# Nanobody swaps against a DUF4288 domain-containing protein, round by round

The target is a DUF4288 domain-containing protein from *Mesorhizobium*.

Target sequence: MARFNILWRIVVEAVDVEEAQATADEVARLAGIEGMQPVARYEEPPQWMTDVVMSEEAEETACLFGKCLARAGRLGNEWLAAALSDLAEGGECYATFNASERNRPKVAGLKWALVEVWAASHDM

Starting nanobody, numbered sequentially from its first residue: EVQLVESGGGLVQAGGSLRLFCAASGFTSPDTRDAWLRQAPGKRREWVALILFQGTTVYADSVKDRFTISRDNAKNTVSLQMNSLKPEDTAIYFCARRLFFFEYLWGQGTQVTVSS

Folding the sequences together gives this model.
């Protein structure tokens, strides 16, 4: 067992902070994400972003990433996934969701999301 | 063109402190994640510290409570304060900035050597 970091990041469209926060809260609830920060204004047209990093123990990156993808799937059907080895010896895995007419989010207002997993500790 | 330039590396005795700086220029990405990584001789590159969009910081277990990442958005700089340095912190330190398309921009690295 090793400890891993999990980054969740979401971008939502909303007319104001209250709507943005409600949308982000629903995204977090549906995917089972705890501890996301309050949304912050990100870009025009009005878009809002929040993220969180948490830790979890797992046998390896790929195992934990598979569990994260199952939760990510609750937000939408099409995620683009990849593996890199830039951050950690065991590599990192990530996936992104881009909302579109052909890739509709299950929470109205969700525009973009990311989940990424990498090892918290290195060989000792 | 976007460039990252590290500075502040050097030789320091164990128990000492050092501050690294990373200056970015030409950068226009709206969605940055800034990082410090290091590579010791014979080892693979490993992350050390991250700072996220909203300012949340994350540290590798080996440096937690000794190192502090910070960012000055007005100057477009990222810093790494390293305290209580140990010989095992000896490495080339790189700053990196994550672009929206999941590519990292890398600096050239700065050598940190901690003598016992």
């Amino acid at each position: 067992m090793a400890r891993f970091n999990i980054l969740w990041r979401i971008v939502v469209e909303a007319v104001d902070v209250e709507e943005a926060q409600a949308t982000a809260d629903e995204v977090a609830r549906l995917a089972g994400i705890e501890g996301m920060q309050p949304v912050a204004r990100y870009e025009e047209p009005p878009q809002w972003m929040t993220d969180v990093v948490m830790s979890e123990e797992a046998e390896e990156t790929a195992c934990l990433f598979g569990k994260c993808l199952a939760r990510a799937g609750r937000l939408g059907n099409e995620w683009l996934a990849a593996a890199l080895s830039d951050l950690a010896e065991g590599g990192e895995c990530y996936a992104t969701f881009n909302a579109s007419e052909r890739n509709r989010p299950k929470v109205a207002g969700l525009k973009w999301a990311l989940v990424e997993v990498w090892a918290a500790s290195h060989d000792m | 063109e976007v460039q990252l330039v590290e500075s502040g590396g050097g030789l320091v005795q164990a128990g000492g402190s050092l501050r690294l700086f990373c200056a970015a220029s030409g950068f226009t990405s709206p969605d940055t994640r800034d990082a410090w990584l290091r590579q010791a001789p014979g080892k693979r590159r490993e992350w050390v510290a991250l700072i996220l969009f909203q300012g949340t910081t994350v540290y590798a277990d080996s440096v937690k409570d000794r190192f502090t990442i910070s960012r000055d958005n007005a100057k477009n700089t990222v810093s790494l304060q390293m305290n209580s340095l140990k010989p095992e912190d000896t490495a080339i330190y790189f700053c990196a900035r994550r672009l929206f398309f999941f590519e990292y921009l890398w600096g050239q690295g700065t050598q940190v050597t901690v003598s016992s």

Everything said here about binding, structures and outcomes alike, is computed; none of it has been measured.

## 1. Q54V

The first swap is Q54V, in CDR2 of the nanobody, and it is predicted to be harmless: binding comes out about level with the start. Q54 uses its side chain to H-bond to the backbone of the target's P38, and it also packs on A40. V54 cannot make that H-bond and packs on the target's Q37 instead. A likely reading is that one modest contact replaces another, with no clear net effect. The starting design stays the running best.

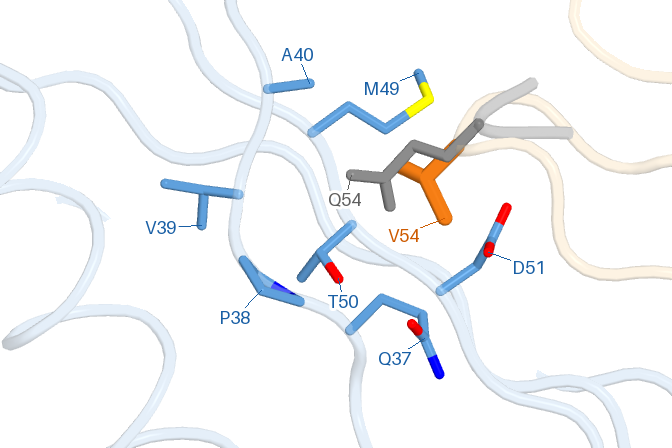
Close-up of Q54V, with the old side chain in gray, the new one in orange and target residues including Q37, P38 and A40 in blue. Dashes in these pictures mark polar contacts in a single prediction; some don't hold up in repeat predictions, and the text doesn't count them.

## 2. F102L

F102L, in CDR3, is also expected to leave binding about where it was. F102 has no steady contact with the target in the running best. L102, smaller but still greasy, packs on the target's L84 and Y94. The new contact looks sensible, a nonpolar side chain against a leucine and an aromatic ring, yet it brings no predicted gain. The contacts alone don't say why. The swap is not carried forward.

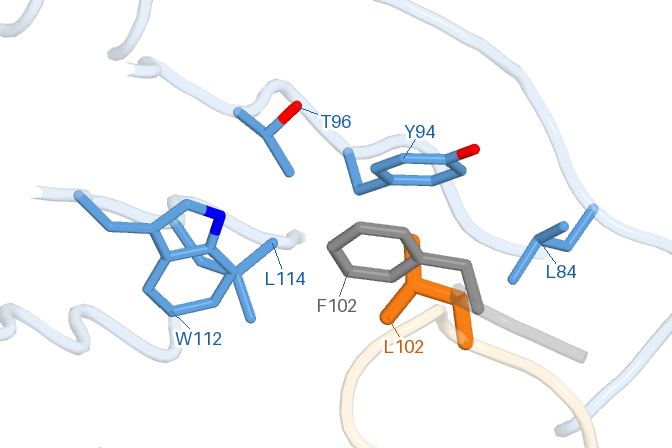
Close-up of F102L, with the target's L84, Y94, T96, W112 and L114 drawn.

## 3. Q54K + F100T

This round pairs Q54K in CDR2 with F100T in CDR3, and together they are predicted to impair binding badly. Before the change, Q54 H-bonds to the backbone of P38 and packs on A40, while F100 packs on the target's W112. Afterwards the model can't place the binder reliably, so there are no new contacts to interpret. One plausible factor is that threonine is small and not aromatic, a poor replacement for phenylalanine against a tryptophan. The lysine could matter just as much, and the pair doesn't separate them. The running best is unchanged.

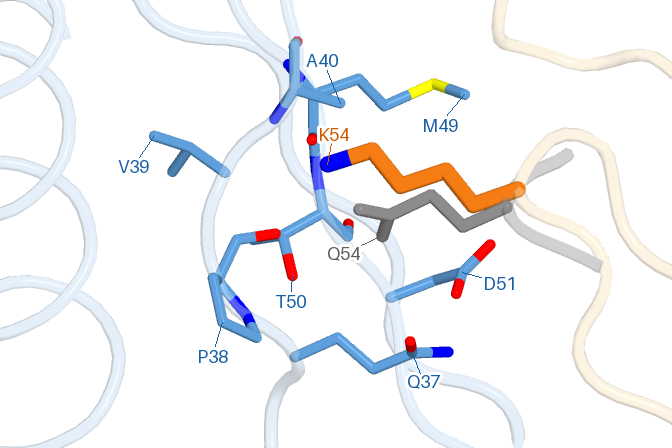
Close-up of Q54K, the variant laid onto the earlier design's pose, near the target's Q37, P38, A40 and D51.

## 4. V58Y

V58Y, in CDR2, is predicted to diminish binding. V58 is a small nonpolar residue that packs on the target's V53, one valine against another. Y58 is much larger and carries a polar hydroxyl, and with it the model no longer gives a trustworthy pose. The extra bulk may simply not suit this spot, though without a dependable structure that remains a guess. V58 stays in the running best.

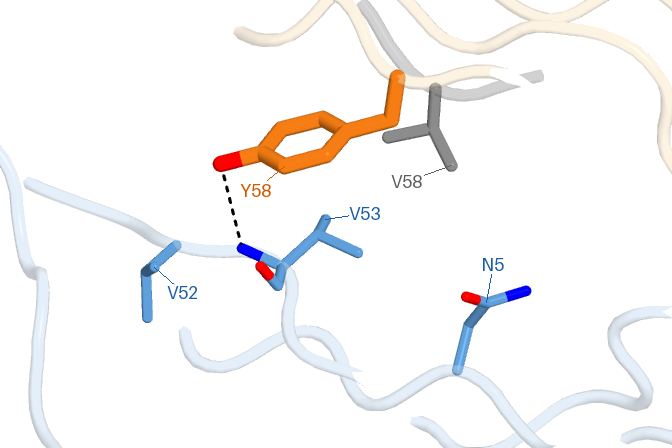
Close-up of V58Y, with the target's N5, V52 and V53 drawn.

## 5. F53W + F102S

F53W in CDR2 comes together with F102S in CDR3, and the double swap is expected to be a weaker binder. In the running best, F53 packs on the target's Y42 and M49, and F102 touches nothing steadily. The variant's placement is too uncertain to read contacts from. Tryptophan keeps the aromatic character at 53, whereas serine gives up a large nonpolar side chain at 102, so the second change is the more obvious suspect. This round can't prove it, and neither swap is kept.

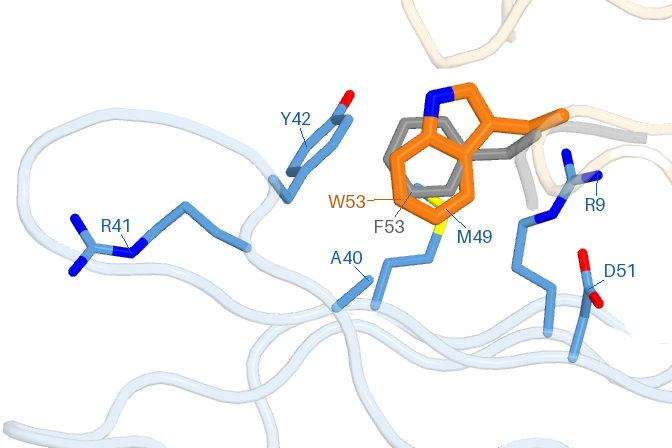
Close-up of F53W, with the target's A40, Y42, M49 and D51 among the residues drawn.

## 6. D31N + F53P

D31N in CDR1 and F53P in CDR2 are tried together, and the pair is predicted to be strongly harmful. Both positions meet the target's Y42 beforehand: D31 H-bonds to it and packs on it, while F53 packs on it and on M49. No dependable pose comes back for the variant. Proline lacks the aromatic ring that F53 lays against this patch, which may explain part of the loss. Asparagine also removes a negative charge, and the two effects can't be told apart here. The running best stands.

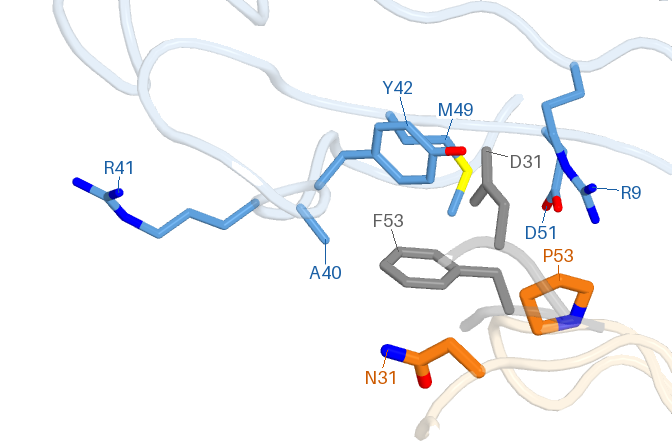
Close-up of F53P and D31N, with the target's R9, Y42 and M49 among the residues drawn.

## 7. F102W

With F102W in CDR3, predicted binding is about the same as before. The contact picture changes a good deal, though. F102 had no steady partner, while W102 packs on the target's L84, Y94 and E116 and H-bonds to Y94. Elsewhere, the backbone of D61 gains an H-bond to the backbone of the target's A120. All of this would look like an improvement on paper, and the contacts don't explain why none is predicted. It is a useful reminder that more contacts need not mean tighter binding. The running best keeps F102.

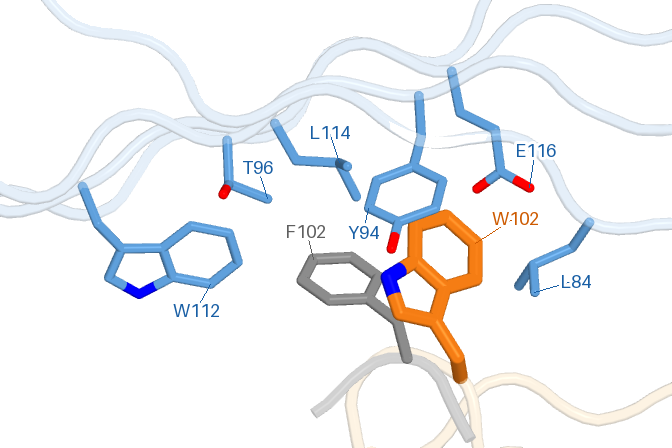
Close-up of F102W, with the target's L84, Y94, W112 and E116 among the residues drawn.

## 8. F53W

Here F53W is tried on its own, and it is predicted to be harmless, neither clearly helping nor hurting. W53 holds on to the target's Y42 and M49 and adds A40. Its neighbor Q54 gives up A40 and H-bonds to the backbone of M49, while the binder's R98 now lies near the target's R9, a pairing of like charges. A fair inference is that one large aromatic ring does the job of another. It also suggests that the loss in round 5 came from F102S or from the combination, not from F53W alone. F53 remains in the running best.

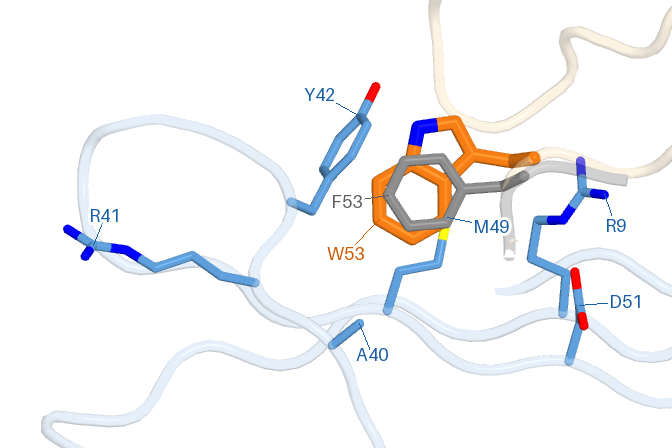
Close-up of F53W, with the target's A40, Y42, M49 and D51 among the residues drawn.

## 9. R33Q + Q54F

R33Q in CDR1 and Q54F in CDR2 arrive together, and the pair is predicted to improve binding. R33 had a salt bridge with the target's E116; Q33 gives that up and H-bonds to the target's R9. At 54, the H-bond to the backbone of P38 is gone, but F54 packs broadly, on Q37, A40, M49, T50 and D51. Nearby, L52 now packs on V53. One plausible contribution is that neutral glutamine sits more comfortably beside R9 than a second arginine would. Nothing here shows which swap matters more, so the credit is shared. Both are carried forward in the new running best.

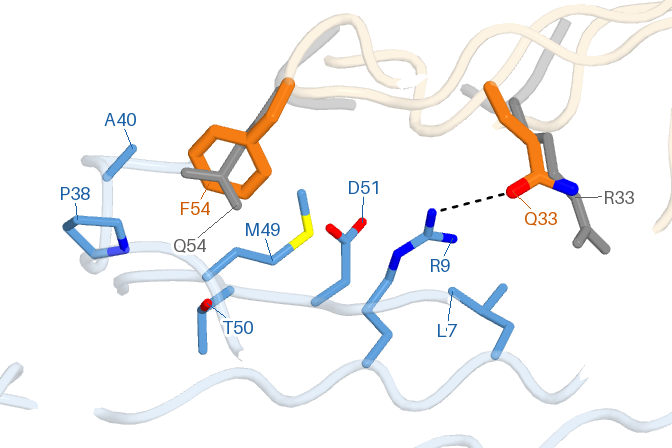
Close-up of Q54F and R33Q, with the target's R9, A40, M49, T50 and D51 among the residues drawn.

## 10. Y104D

Y104D, in CDR3, is predicted to be harmful. Y104 packs on the target's D86 and L87, and D104 makes no steady contact at all. The damage spreads to the binder's framework: W47 loses both its packing on L87 and its backbone-to-backbone H-bond with that residue. The chemistry offers a simple reason, since aspartate has no ring to set against L87 and puts a negative charge near the negative D86. Y104 is retained.

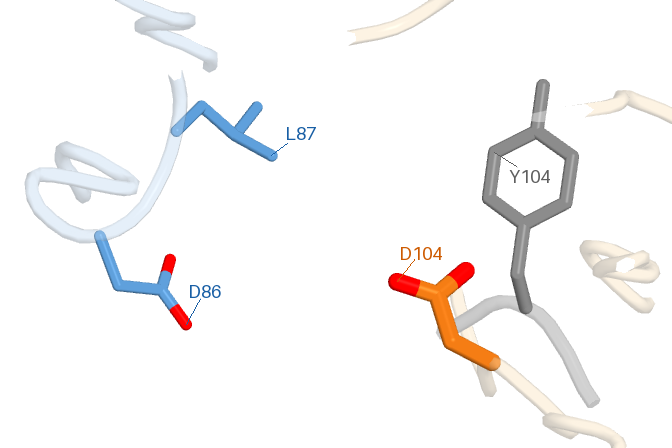
Close-up of Y104D, with the target's D86 and L87 drawn.

## 11. F53V + V58I

Two CDR2 swaps, F53V and V58I, are made at once, and the result is expected to be a weaker binder. The contacts give little warning of this. F53 packs on the target's M49 in the running best, and so does V53; V58 packs on the target's V53, and so does I58. The binder's F101 even gains packing on T96. Valine offers less surface than phenylalanine, which may cost something at 53, but the listed contacts don't really account for the drop. Neither swap is kept.

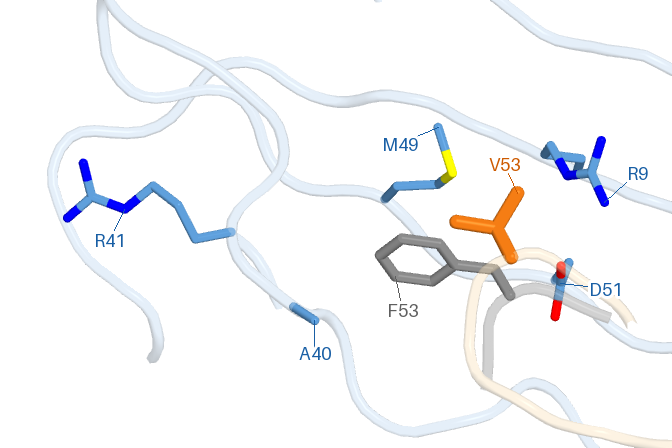
Close-up of F53V, with the target's R9, A40, R41, M49 and D51 drawn.

## 12. F102I

F102I, in CDR3, is predicted to be helpful. F102 still has no steady contact in the running best, whereas I102 packs on the target's Y94. Two other binder residues gain contacts as well: W47 packs on H122, and F53 packs on A40. A compact nonpolar side chain seems to suit the ground beside Y94. That can't be the whole story, because L102 also reached Y94 without a predicted gain, though it was tried before R33Q and Q54F were in place. I102 joins those two in the new running best.

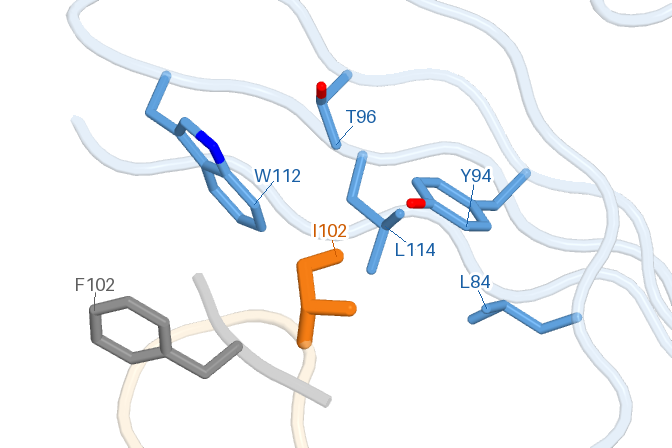
Close-up of F102I, with the target's L84, Y94, T96, W112 and L114 drawn.

## 13. Y59V + Y104W

Y59V in CDR2 is paired with Y104W in CDR3, and binding is predicted to be greatly impaired. Position 59 has no steady target contact before or after. At 104, tryptophan keeps the packing on L87 but loses D86. The binder's W106 picks up L87, while W47 loses its backbone-to-backbone H-bond with that same residue. Perhaps the larger ring disturbs this tightly shared corner, but Y59V could contribute in ways the contacts don't show. The running best keeps both tyrosines.

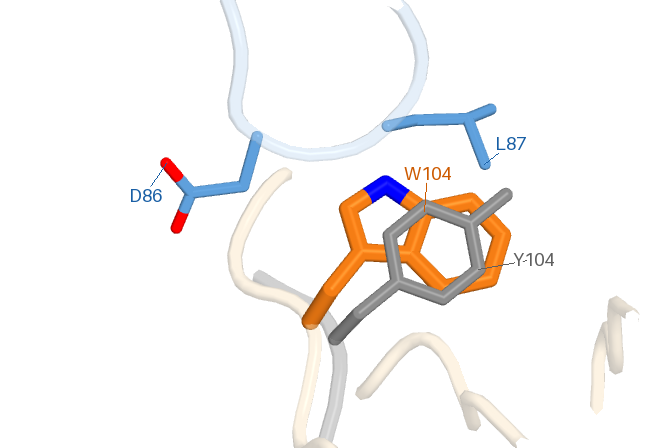
Close-up of Y104W, with the target's D86 and L87 drawn.

## 14. R98Y

R98Y, in CDR3, is predicted to diminish binding by a wide margin. R98 forms a salt bridge with the target's E116, even though it also sits near the like-charged R9. Tyrosine carries no positive charge, so it can't replace that salt bridge, and the model no longer settles on a convincing pose. The lost charge pairing is the likeliest reason, and it would seem to outweigh any relief from moving a positive charge away from R9. R98 stays.

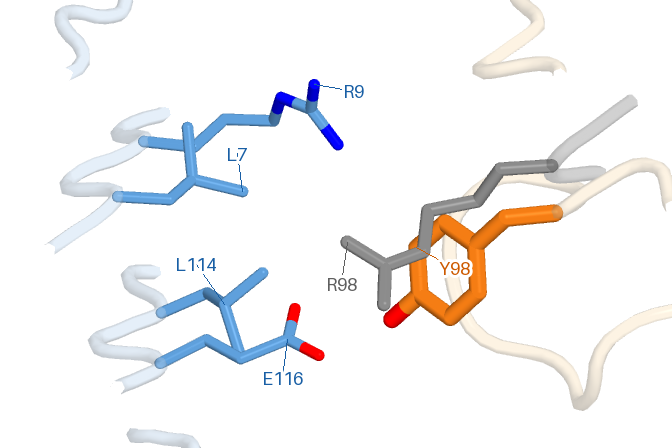
Close-up of R98Y, with the target's L7, R9, L114 and E116 drawn.

## 15. F54S

F54S revisits CDR2 position 54, and it is expected to be a stronger binder than the running best. F54 packs on Q37, A40, M49, T50 and D51. S54 gives up most of that and packs only on Q37, but it H-bonds to D51 through both its backbone and its side chain. Around it, T32 gains packing on M49, and L52 gains L7 and D51. A small polar residue probably suits the acidic D51 better than a bulky ring does. S54 replaces F54 in the new running best, alongside Q33 and I102.

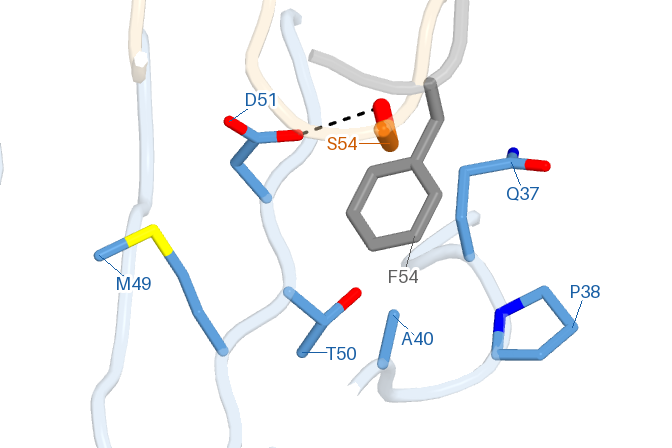
Close-up of F54S, with the target's Q37, A40, M49, T50 and D51 among the residues drawn.

## 16. F101L

F101L, in CDR3, is predicted to make no real difference. F101 only grazes the target's W112, while L101 packs on it more firmly. Both side chains are nonpolar, so it is reasonable that either is tolerated, and the firmer contact doesn't translate into a predicted gain. The running best keeps F101.

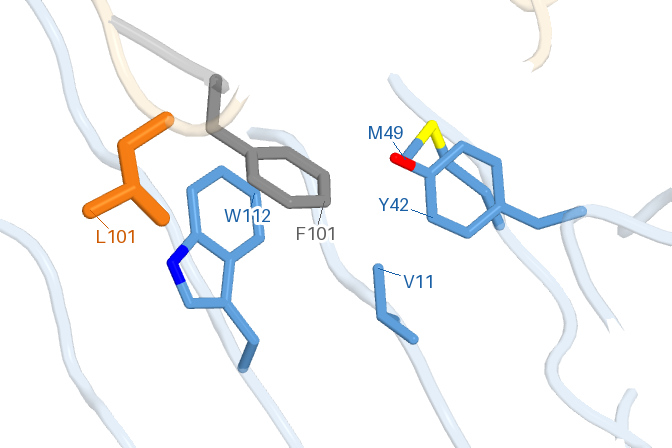
Close-up of F101L, with the target's V11, Y42, M49 and W112 drawn.

## 17. F101Y + Y104L

Two CDR3 swaps, F101Y and Y104L, come together and are predicted to be severely harmful. Y101 packs on W112, where F101 made only slight contact. L104, however, has no steady contact, so the packing of Y104 on D86 and L87 disappears. Losing that aromatic side chain probably accounts for much of the damage, in keeping with the other changes at 104, but F101Y hasn't been tested alone. Neither swap is adopted.

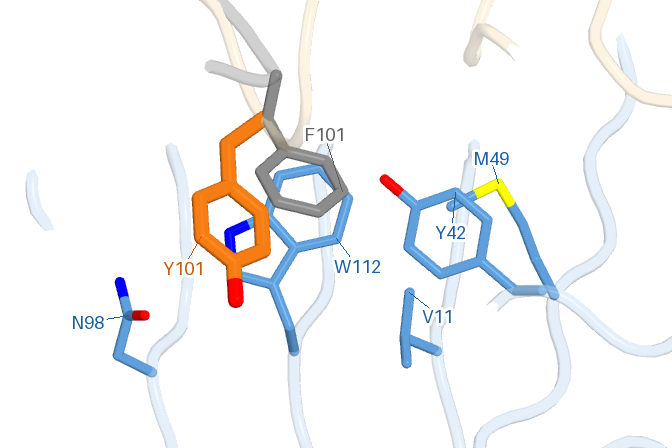
Close-up of F101Y, with the target's V11, Y42, M49, N98 and W112 drawn.

## 18. Y104G

Y104G, again in CDR3, is predicted to impair binding heavily. Glycine has no side chain to offer, so the contacts with D86 and L87 vanish, and the binder's neighboring W106 loses its own packing on D86. This is a single swap, so the predicted loss belongs to position 104 itself. The simplest inference is that the tyrosine's bulk is needed here. Y104 stays in the running best.

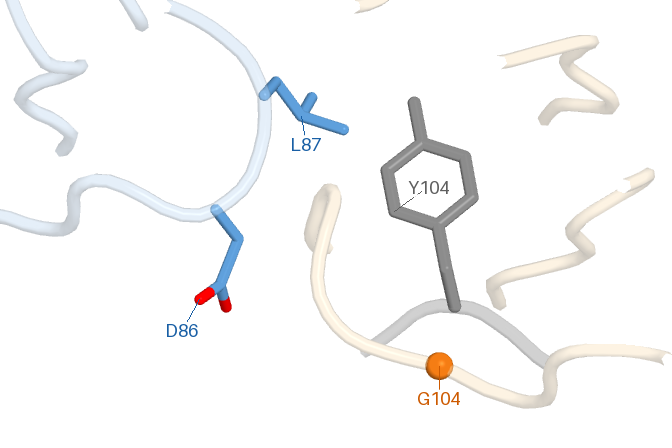
Close-up of Y104G, with the target's D86 and L87 drawn.

## 19. V58R

V58R, in CDR2, is expected to be a much weaker binder. V58 packs on the target's V53; R58 instead forms a salt bridge with the target's E92, and the whole binder sits in a different pose. Opposite charges attract, so the new bridge makes sense by itself, but it comes with the loss of the earlier arrangement. A long charged side chain is probably a poor match for a spot beside a valine. The swap is dropped.

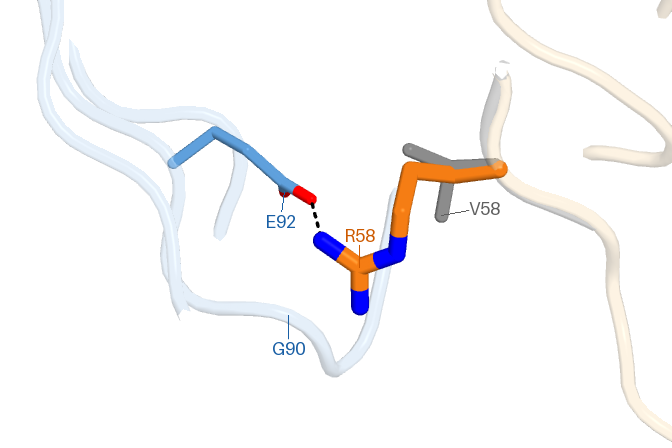
Close-up of V58R, the old binder laid onto the new pose, with the target's G90 and E92 drawn.

## Where the design ends up

The overall best is the design from round 15, which carries R33Q, Q54S and F102I relative to the start. It is predicted to be a far stronger binder than the starting nanobody, with a confidently modelled interface.

Final sequence: EVQLVESGGGLVQAGGSLRLFCAASGFTSPDTQDAWLRQAPGKRREWVALILFSGTTVYADSVKDRFTISRDNAKNTVSLQMNSLKPEDTAIYFCARRLFFIEYLWGQGTQVTVSS

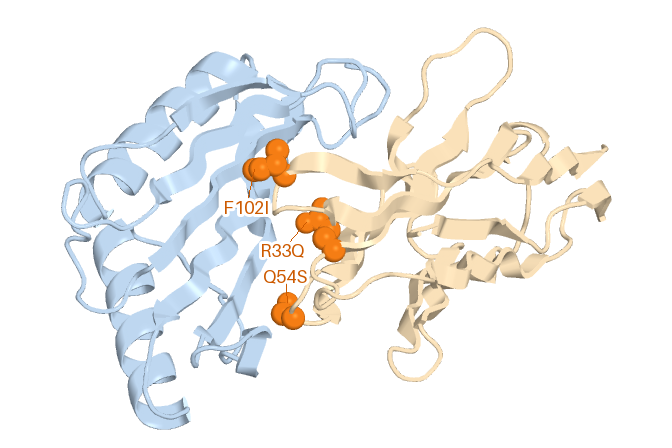
The whole final complex, with the target in pale blue, the binder in pale orange and the side chains that differ from the start as orange spheres.

## What this target wants from a binder

The predictions favor keeping Y104, which packs on the target's D86 and L87. Aspartate and glycine there each lose binding on their own, and tryptophan and leucine do so in pairs. Framework W47 works on the same L87, so this corner is best left alone.

R98 should stay positively charged to pair with E116. At 33, neutral glutamine H-bonds to R9 and looks suitable, though its benefit was only seen together with Q54F.

Position 58 calls for a small nonpolar side chain against the target's V53. Tyrosine and arginine both hurt, and isoleucine was tried only in a losing pair. Position 53 favors a large aromatic ring near A40, Y42 and M49: phenylalanine and tryptophan are about equal, while proline and valine appear only in losing pairs.

At 54, small and polar serine does best, H-bonding to D51. Phenylalanine is workable, and lysine is doubtful, having failed alongside F100T. At 102, isoleucine beside Y94 is preferred; leucine and tryptophan are tolerated, and serine is suspect. Position 101 accepts phenylalanine or leucine near W112.

The broader caution is to judge a swap by more than its contact count. Several variants here gain contacts without any predicted gain in binding, and V58R gains a salt bridge while losing the pose.